A nanobody against a bacterial papain-family peptidase

The surface this nanobody covered on its target, a bacterial peptidase C1A papain C-terminal domain-containing protein, was made mostly of loops. It ran from an extended stretch at the N-terminus, past a few short pieces of strand, to a helix and loop near the C-terminus. The structures and effects described here came from computational predictions assessed at the binding interface, and none was measured.

Target sequence: MKYKKNFGWVPDIPDRRDFLYSAIRPVVKLPDKTDLREWCSEVEQQGRLGSCTAQALAGNIEFLDKRVDAVYVDVSRLFIYYNERALEGTVDYDSGASLRDGIKTLKKDGTCHEENWPYVISRFDKKPPARCYTEARLHRIESYHRLNTLSEMLTCLTEGYPFVFGFAVYESFESESVKRTGVVHMPKEKERVIGGHAVMAIGYDRQKKRFLVRNSWGRQWGMDGYFTMPFEYLETLAADFWTIRR

Starting nanobody: QVQLVETGGGLVQTGGSLRLSCKASGRTSGILGMGWFRQAPGKERDFVAKIRTYFGSTTYADSVKGRFTISRDNASNMVYLLMNNLKPEDTAVYYCAAARFPSRRGRDPDDYDYWGQGTQVTVSS

Residues are numbered sequentially along each chain, not by an antibody scheme. Every substitution was made in the nanobody, and each mutant was built on the running best and compared with it.

The first mutant changed tyrosine 112 to glycine in CDR3, and it ranked lower. Tyr112 had hydrogen bonded to the target's Lys2 through its backbone, and the mutant could not be placed on the target with confidence. Glycine can make the same bond, so its flexibility may have unsettled the loop.

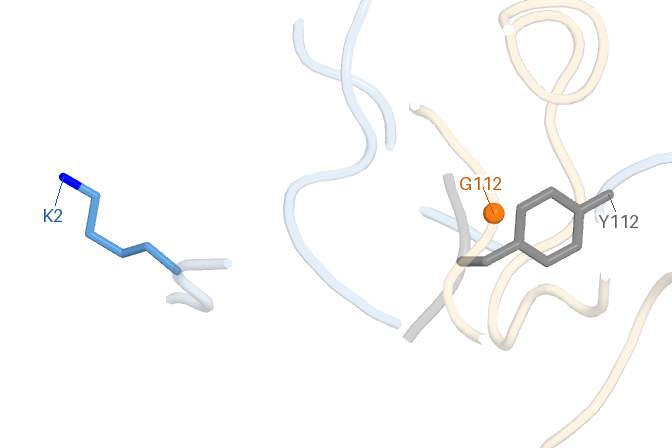
Tyrosine 112 to glycine beside the target's Lys2, with the old side chain in gray, the new one in orange and target residues in blue. Only one of the repeated predictions is pictured each time, with dashes for its possible hydrogen bonds; a bond that most other predictions lack is treated as absent in the text.

Next door, aspartate 113 to asparagine was also expected to hurt. Asp113 had lain against the target's Tyr3 and hydrogen bonded to it, whereas the mutant's pose was uncertain. Asparagine has nearly the same shape but no charge, which suggests that the negative charge mattered near the target's Lys2.

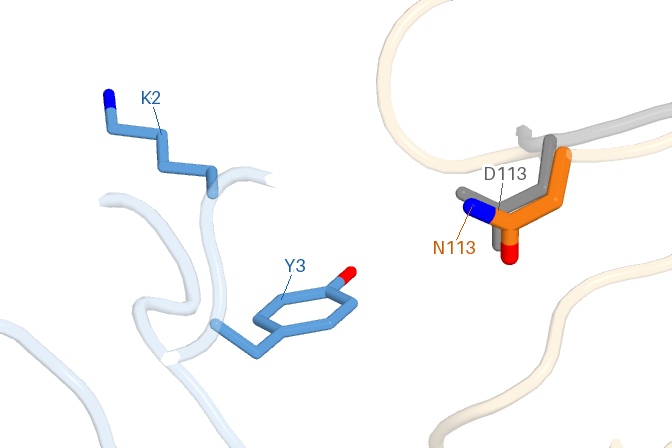
Aspartate 113 to asparagine, with the target's Lys2 and Tyr3.

Tyrosine 112 to valine left the ranking about where it was. The backbone bond to the target's Lys2 survived, although the nanobody's Arg105 lost both a hydrogen bond to the backbone of the target's Glu189 and a close approach to the like-charged Arg192. Taken with the glycine result, this suggested that position 112 needed a side chain to steady the backbone, but not necessarily a ring.

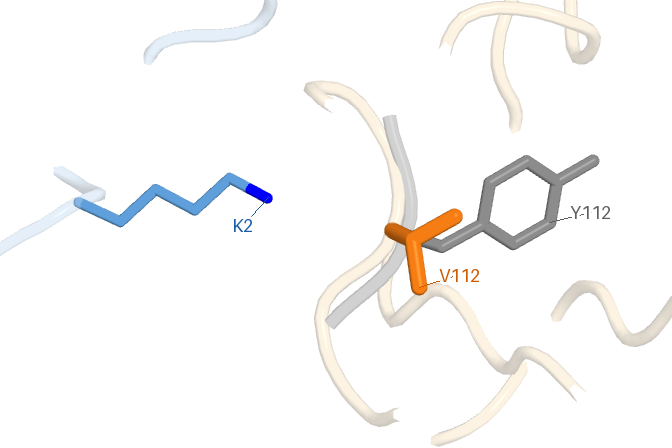
Tyrosine 112 to valine, with the target's Lys2.

Tyrosine 54 to leucine in CDR2, together with proline 102 to serine in CDR3, was predicted to bind much more weakly. Tyr54 had nestled among the target's Pro14, Arg146, Ala239, Asp240 and Phe241, hydrogen bonding to the backbone of Leu147 and Phe241. Pro102 had rested on the target's Leu237 and Ala238. No reliable pose emerged, and the blame could not be divided between the substitutions.

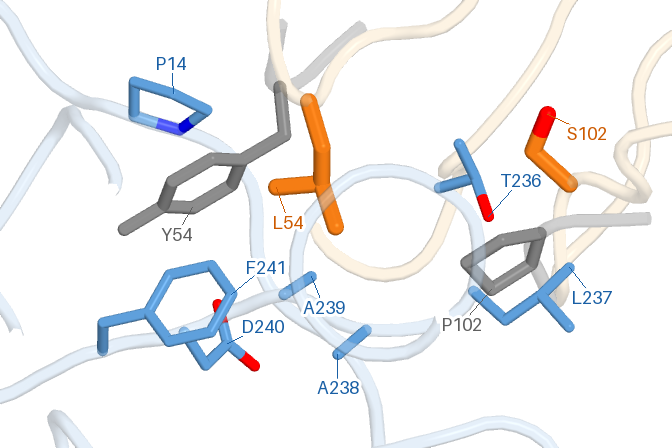
Tyrosine 54 to leucine and proline 102 to serine, laid onto the earlier design's pose, with the target's Pro14 and Thr236 through Phe241.

Arginine 100 to isoleucine, in CDR3, ranked higher. The arginine had only grazed the target's Tyr3 and Pro11, while isoleucine packed against Pro11. A compact hydrocarbon probably suited the nonpolar proline ring better than a long, charged chain did. The nanobody's Ser29 also gained a backbone-to-backbone hydrogen bond with the target's Ile13. This mutant became the running best.

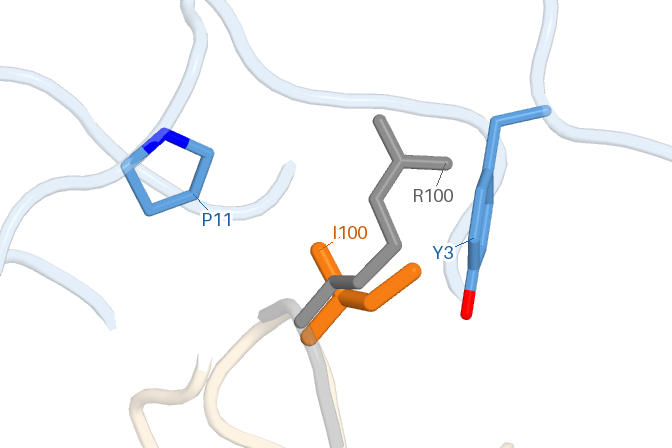
Arginine 100 to isoleucine, with the target's Tyr3 and Pro11.

Pairing tyrosine 54 to phenylalanine with arginine 105 to glutamate, in CDR3, was computed to be unfavorable. Phe54 kept most of the ring's packing but, lacking a hydroxyl, lost the hydrogen bonds to the target's backbone. Arg105 had lain along the target's Glu189, and Glu105 now put one negative charge beside another. Either change could have accounted for the drop.

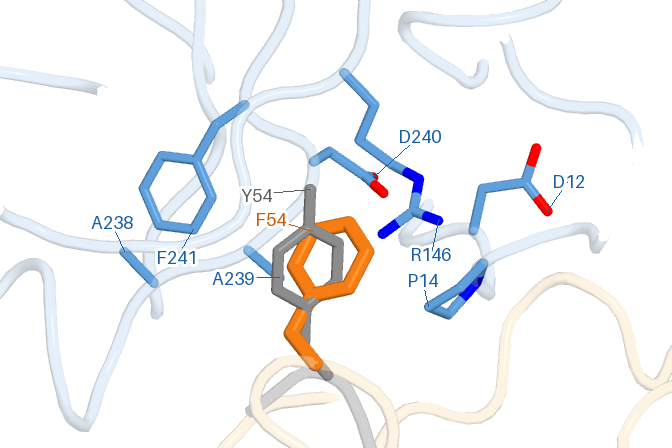
Tyrosine 54 to phenylalanine, with target residues including Pro14, Arg146, Asp240 and Phe241.

Leucine 32 to valine, in CDR1, ranked far lower. Leucine had reached the target's Trp9, Pro11 and Ala239, bridging the two ends of the chain, but the shorter valine merely brushed Pro11 and Asp12. The nanobody's Ile100 came off Pro11, and Tyr54 traded its bonds to the target's backbone for one to Asp240. Although Pro102 gained contact with the target's Trp9, leucine's reach seemed to have held this hydrophobic cluster together.

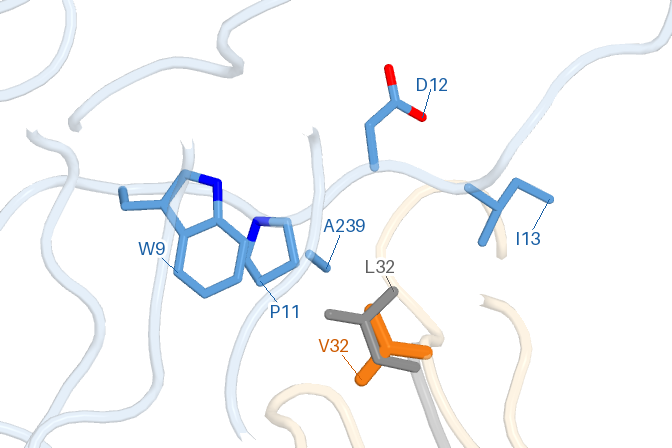
Leucine 32 to valine, with target residues including Trp9, Pro11 and Ala239.

Proline 102 to leucine was expected to hurt. In the running best, Pro102 touched the target's Leu237, and leucine kept that contact while adding Ala238. The contacts therefore did not explain the result. Proline's rigid ring may have helped to shape CDR3.

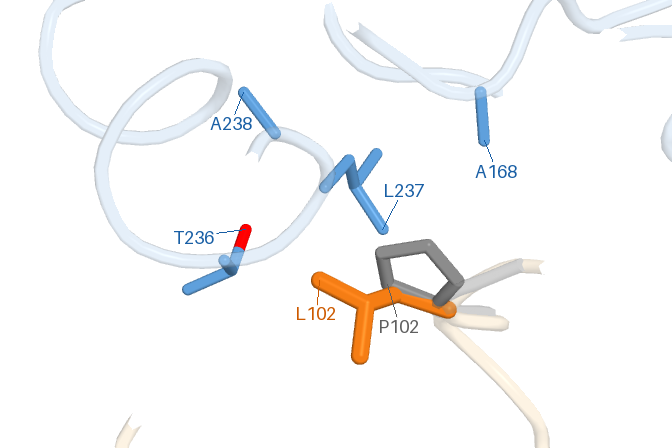
Proline 102 to leucine, with target residues including Leu237 and Ala238.

A mutant combining glycine 30 to serine, in CDR1, with arginine 105 to tyrosine was predicted to bind more tightly. Ser30 settled against the target's Pro11, which glycine had scarcely reached. Tyr105 covered the target's Lys188 as well as Glu189, plausibly because a neutral ring can lie along both side chains without repelling either. Elsewhere, the nanobody's Arg104 gained contact with the target's Leu237, while Tyr54 lost its packing on Arg146 and its bonds to the target's backbone. Neither substitution could be credited alone, and both were carried forward.

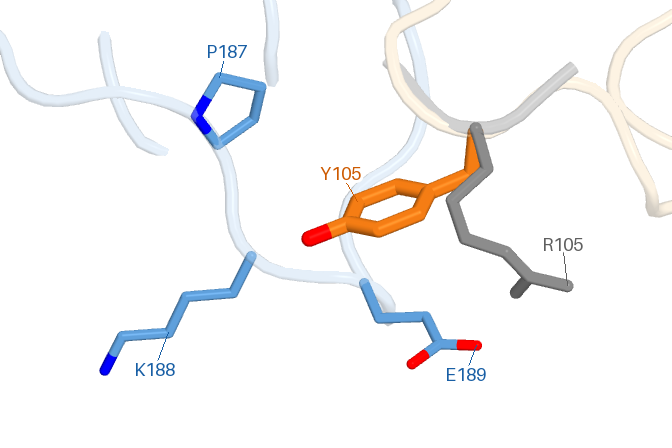
Arginine 105 to tyrosine, with the target's Pro187, Lys188 and Glu189.

Tyrosine 54 to asparagine with arginine 104 to lysine, in CDR3, ranked far lower. Asn54 gave up the ring's packing and only skimmed the target's Glu235, Ala238 and Ala239. Arg104 had stretched across the target's Met186, Pro187 and Leu237, with a salt bridge to Glu232 and hydrogen bonds to Tyr170 and the Pro187 backbone. Lys104 was left with just a faint touch on Tyr170.

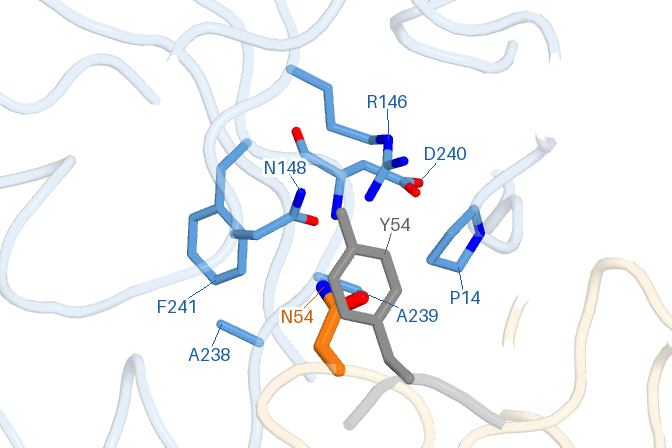
Tyrosine 54 to asparagine, with target residues including Pro14, Ala239 and Phe241.

On its own, arginine 104 to lysine was computed to be unfavorable, though less so than the pair. Lysine kept its backbone bond to the target's Tyr170 and the salt bridge to Glu232, but lost the packing and the bond to Pro187. Positive charge was apparently not enough without arginine's broad, flat end. The steeper fall of the pair implied a further cost from Asn54.

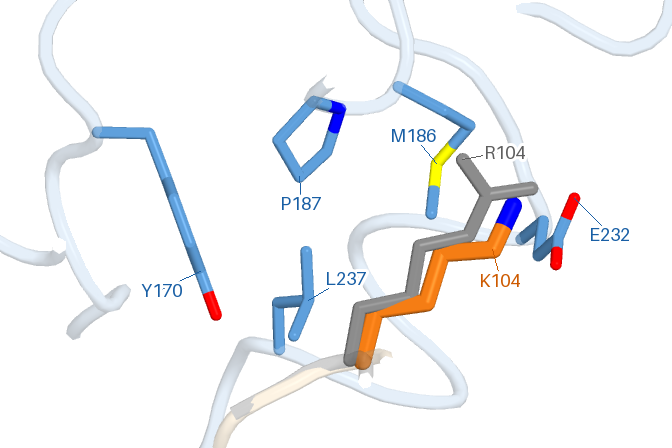
Arginine 104 to lysine, with the target's Tyr170, Met186, Pro187, Glu232 and Leu237.

With phenylalanine 55 to tyrosine, in CDR2, the nanobody was predicted to bind far more weakly. Phe55 had sat against the target's Glu235 and Phe241, and the mutant had no dependable pose. There may have been no room or bonding partner for the added hydroxyl.

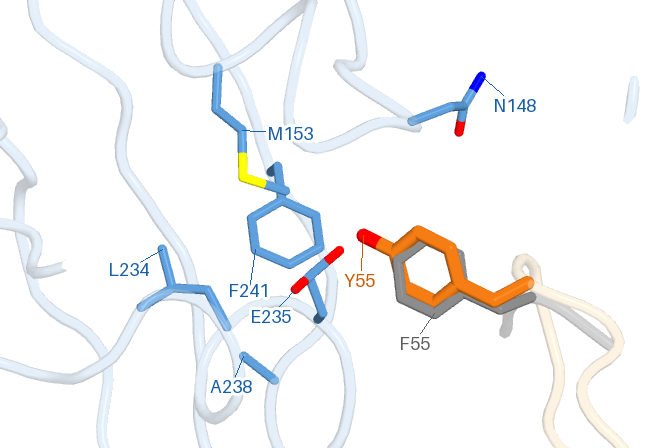
Phenylalanine 55 to tyrosine, with target residues including Met153, Glu235 and Phe241.

Arginine 104 to tyrosine was expected to help. Tyrosine kept the backbone bond to the target's Tyr170 and the packing on Met186, Pro187 and Leu237. It gave up the bond to Pro187 and replaced the salt bridge with packing and a hydrogen bond to Glu232. Alongside the lysine result, this suggested that a flat surface with a polar tip mattered more than charge. The mutant became the running best.

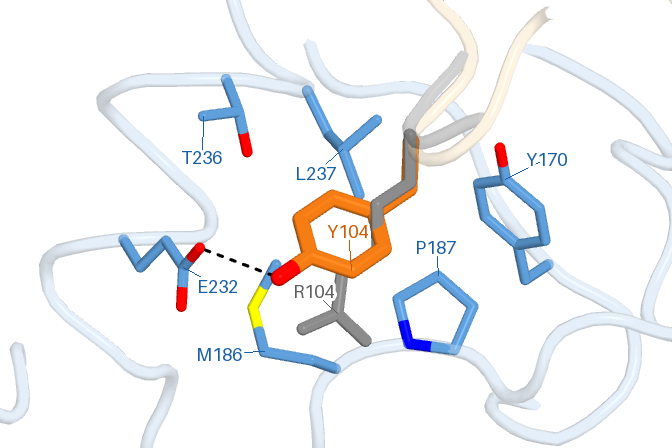
Arginine 104 to tyrosine, with the target's Tyr170, Met186, Pro187, Glu232 and Leu237.

Tyrosine 54 to phenylalanine with tyrosine 105 to asparagine ranked far lower. Tyr54, which had regained its hydrogen bond to the backbone of the target's Phe241, gave way to a ring that packed against Phe241 alone. Asn105 lost the target's Lys188 and hardly met Glu189. The nanobody's Tyr104 also shifted its contact from the target's Glu232 to Tyr170, and Pro102 came away from Ala168. Both substituted sites lost contact, so neither could be singled out.

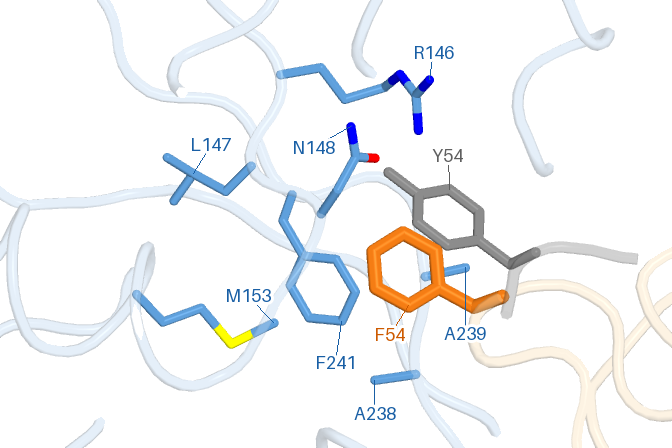
Tyrosine 54 to phenylalanine, with target residues including Arg146, Ala239 and Phe241.

The best design overall carried glycine 30 to serine, arginine 100 to isoleucine, arginine 104 to tyrosine and arginine 105 to tyrosine. It ranked far higher than the start, with a confidently predicted interface.

Final nanobody: QVQLVETGGGLVQTGGSLRLSCKASGRTSSILGMGWFRQAPGKERDFVAKIRTYFGSTTYADSVKGRFTISRDNASNMVYLLMNNLKPEDTAVYYCAAAIFPSYYGRDPDDYDYWGQGTQVTVSS

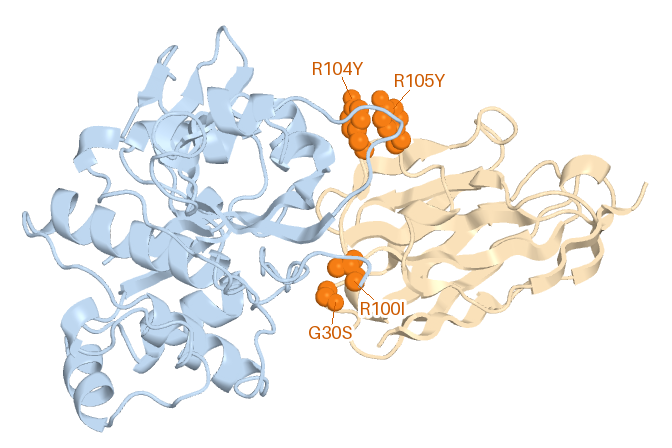
The final complex, with the target in pale blue, the nanobody in pale orange and the side chains that differ from the start as orange spheres.

For this target, the predictions favored nonpolar cover for its Trp9 and Pro11, supplied by the nanobody's Leu32, Ile100 and Phe101, the last of which was never varied. Around the target's Phe241 they favored Phe55 and Tyr54, although position 54 was only ever changed alongside another. In CDR3 they favored proline at 102, a flat, polar-tipped tyrosine at 104 reaching the target's Glu232, and tyrosine at 105 in combination with Ser30. Acidic side chains appeared to suit the basic edge of the site, where Asp113 paired with the target's Lys2, and the untested Asp108 and Asp111 with its Arg192. The predictions argued against a shorter side chain at 32, a hydroxyl at 55, leucine at 102, lysine at 104, glycine at 112, loss of the charge at 113 and, more tentatively, an acid facing the target's Glu189.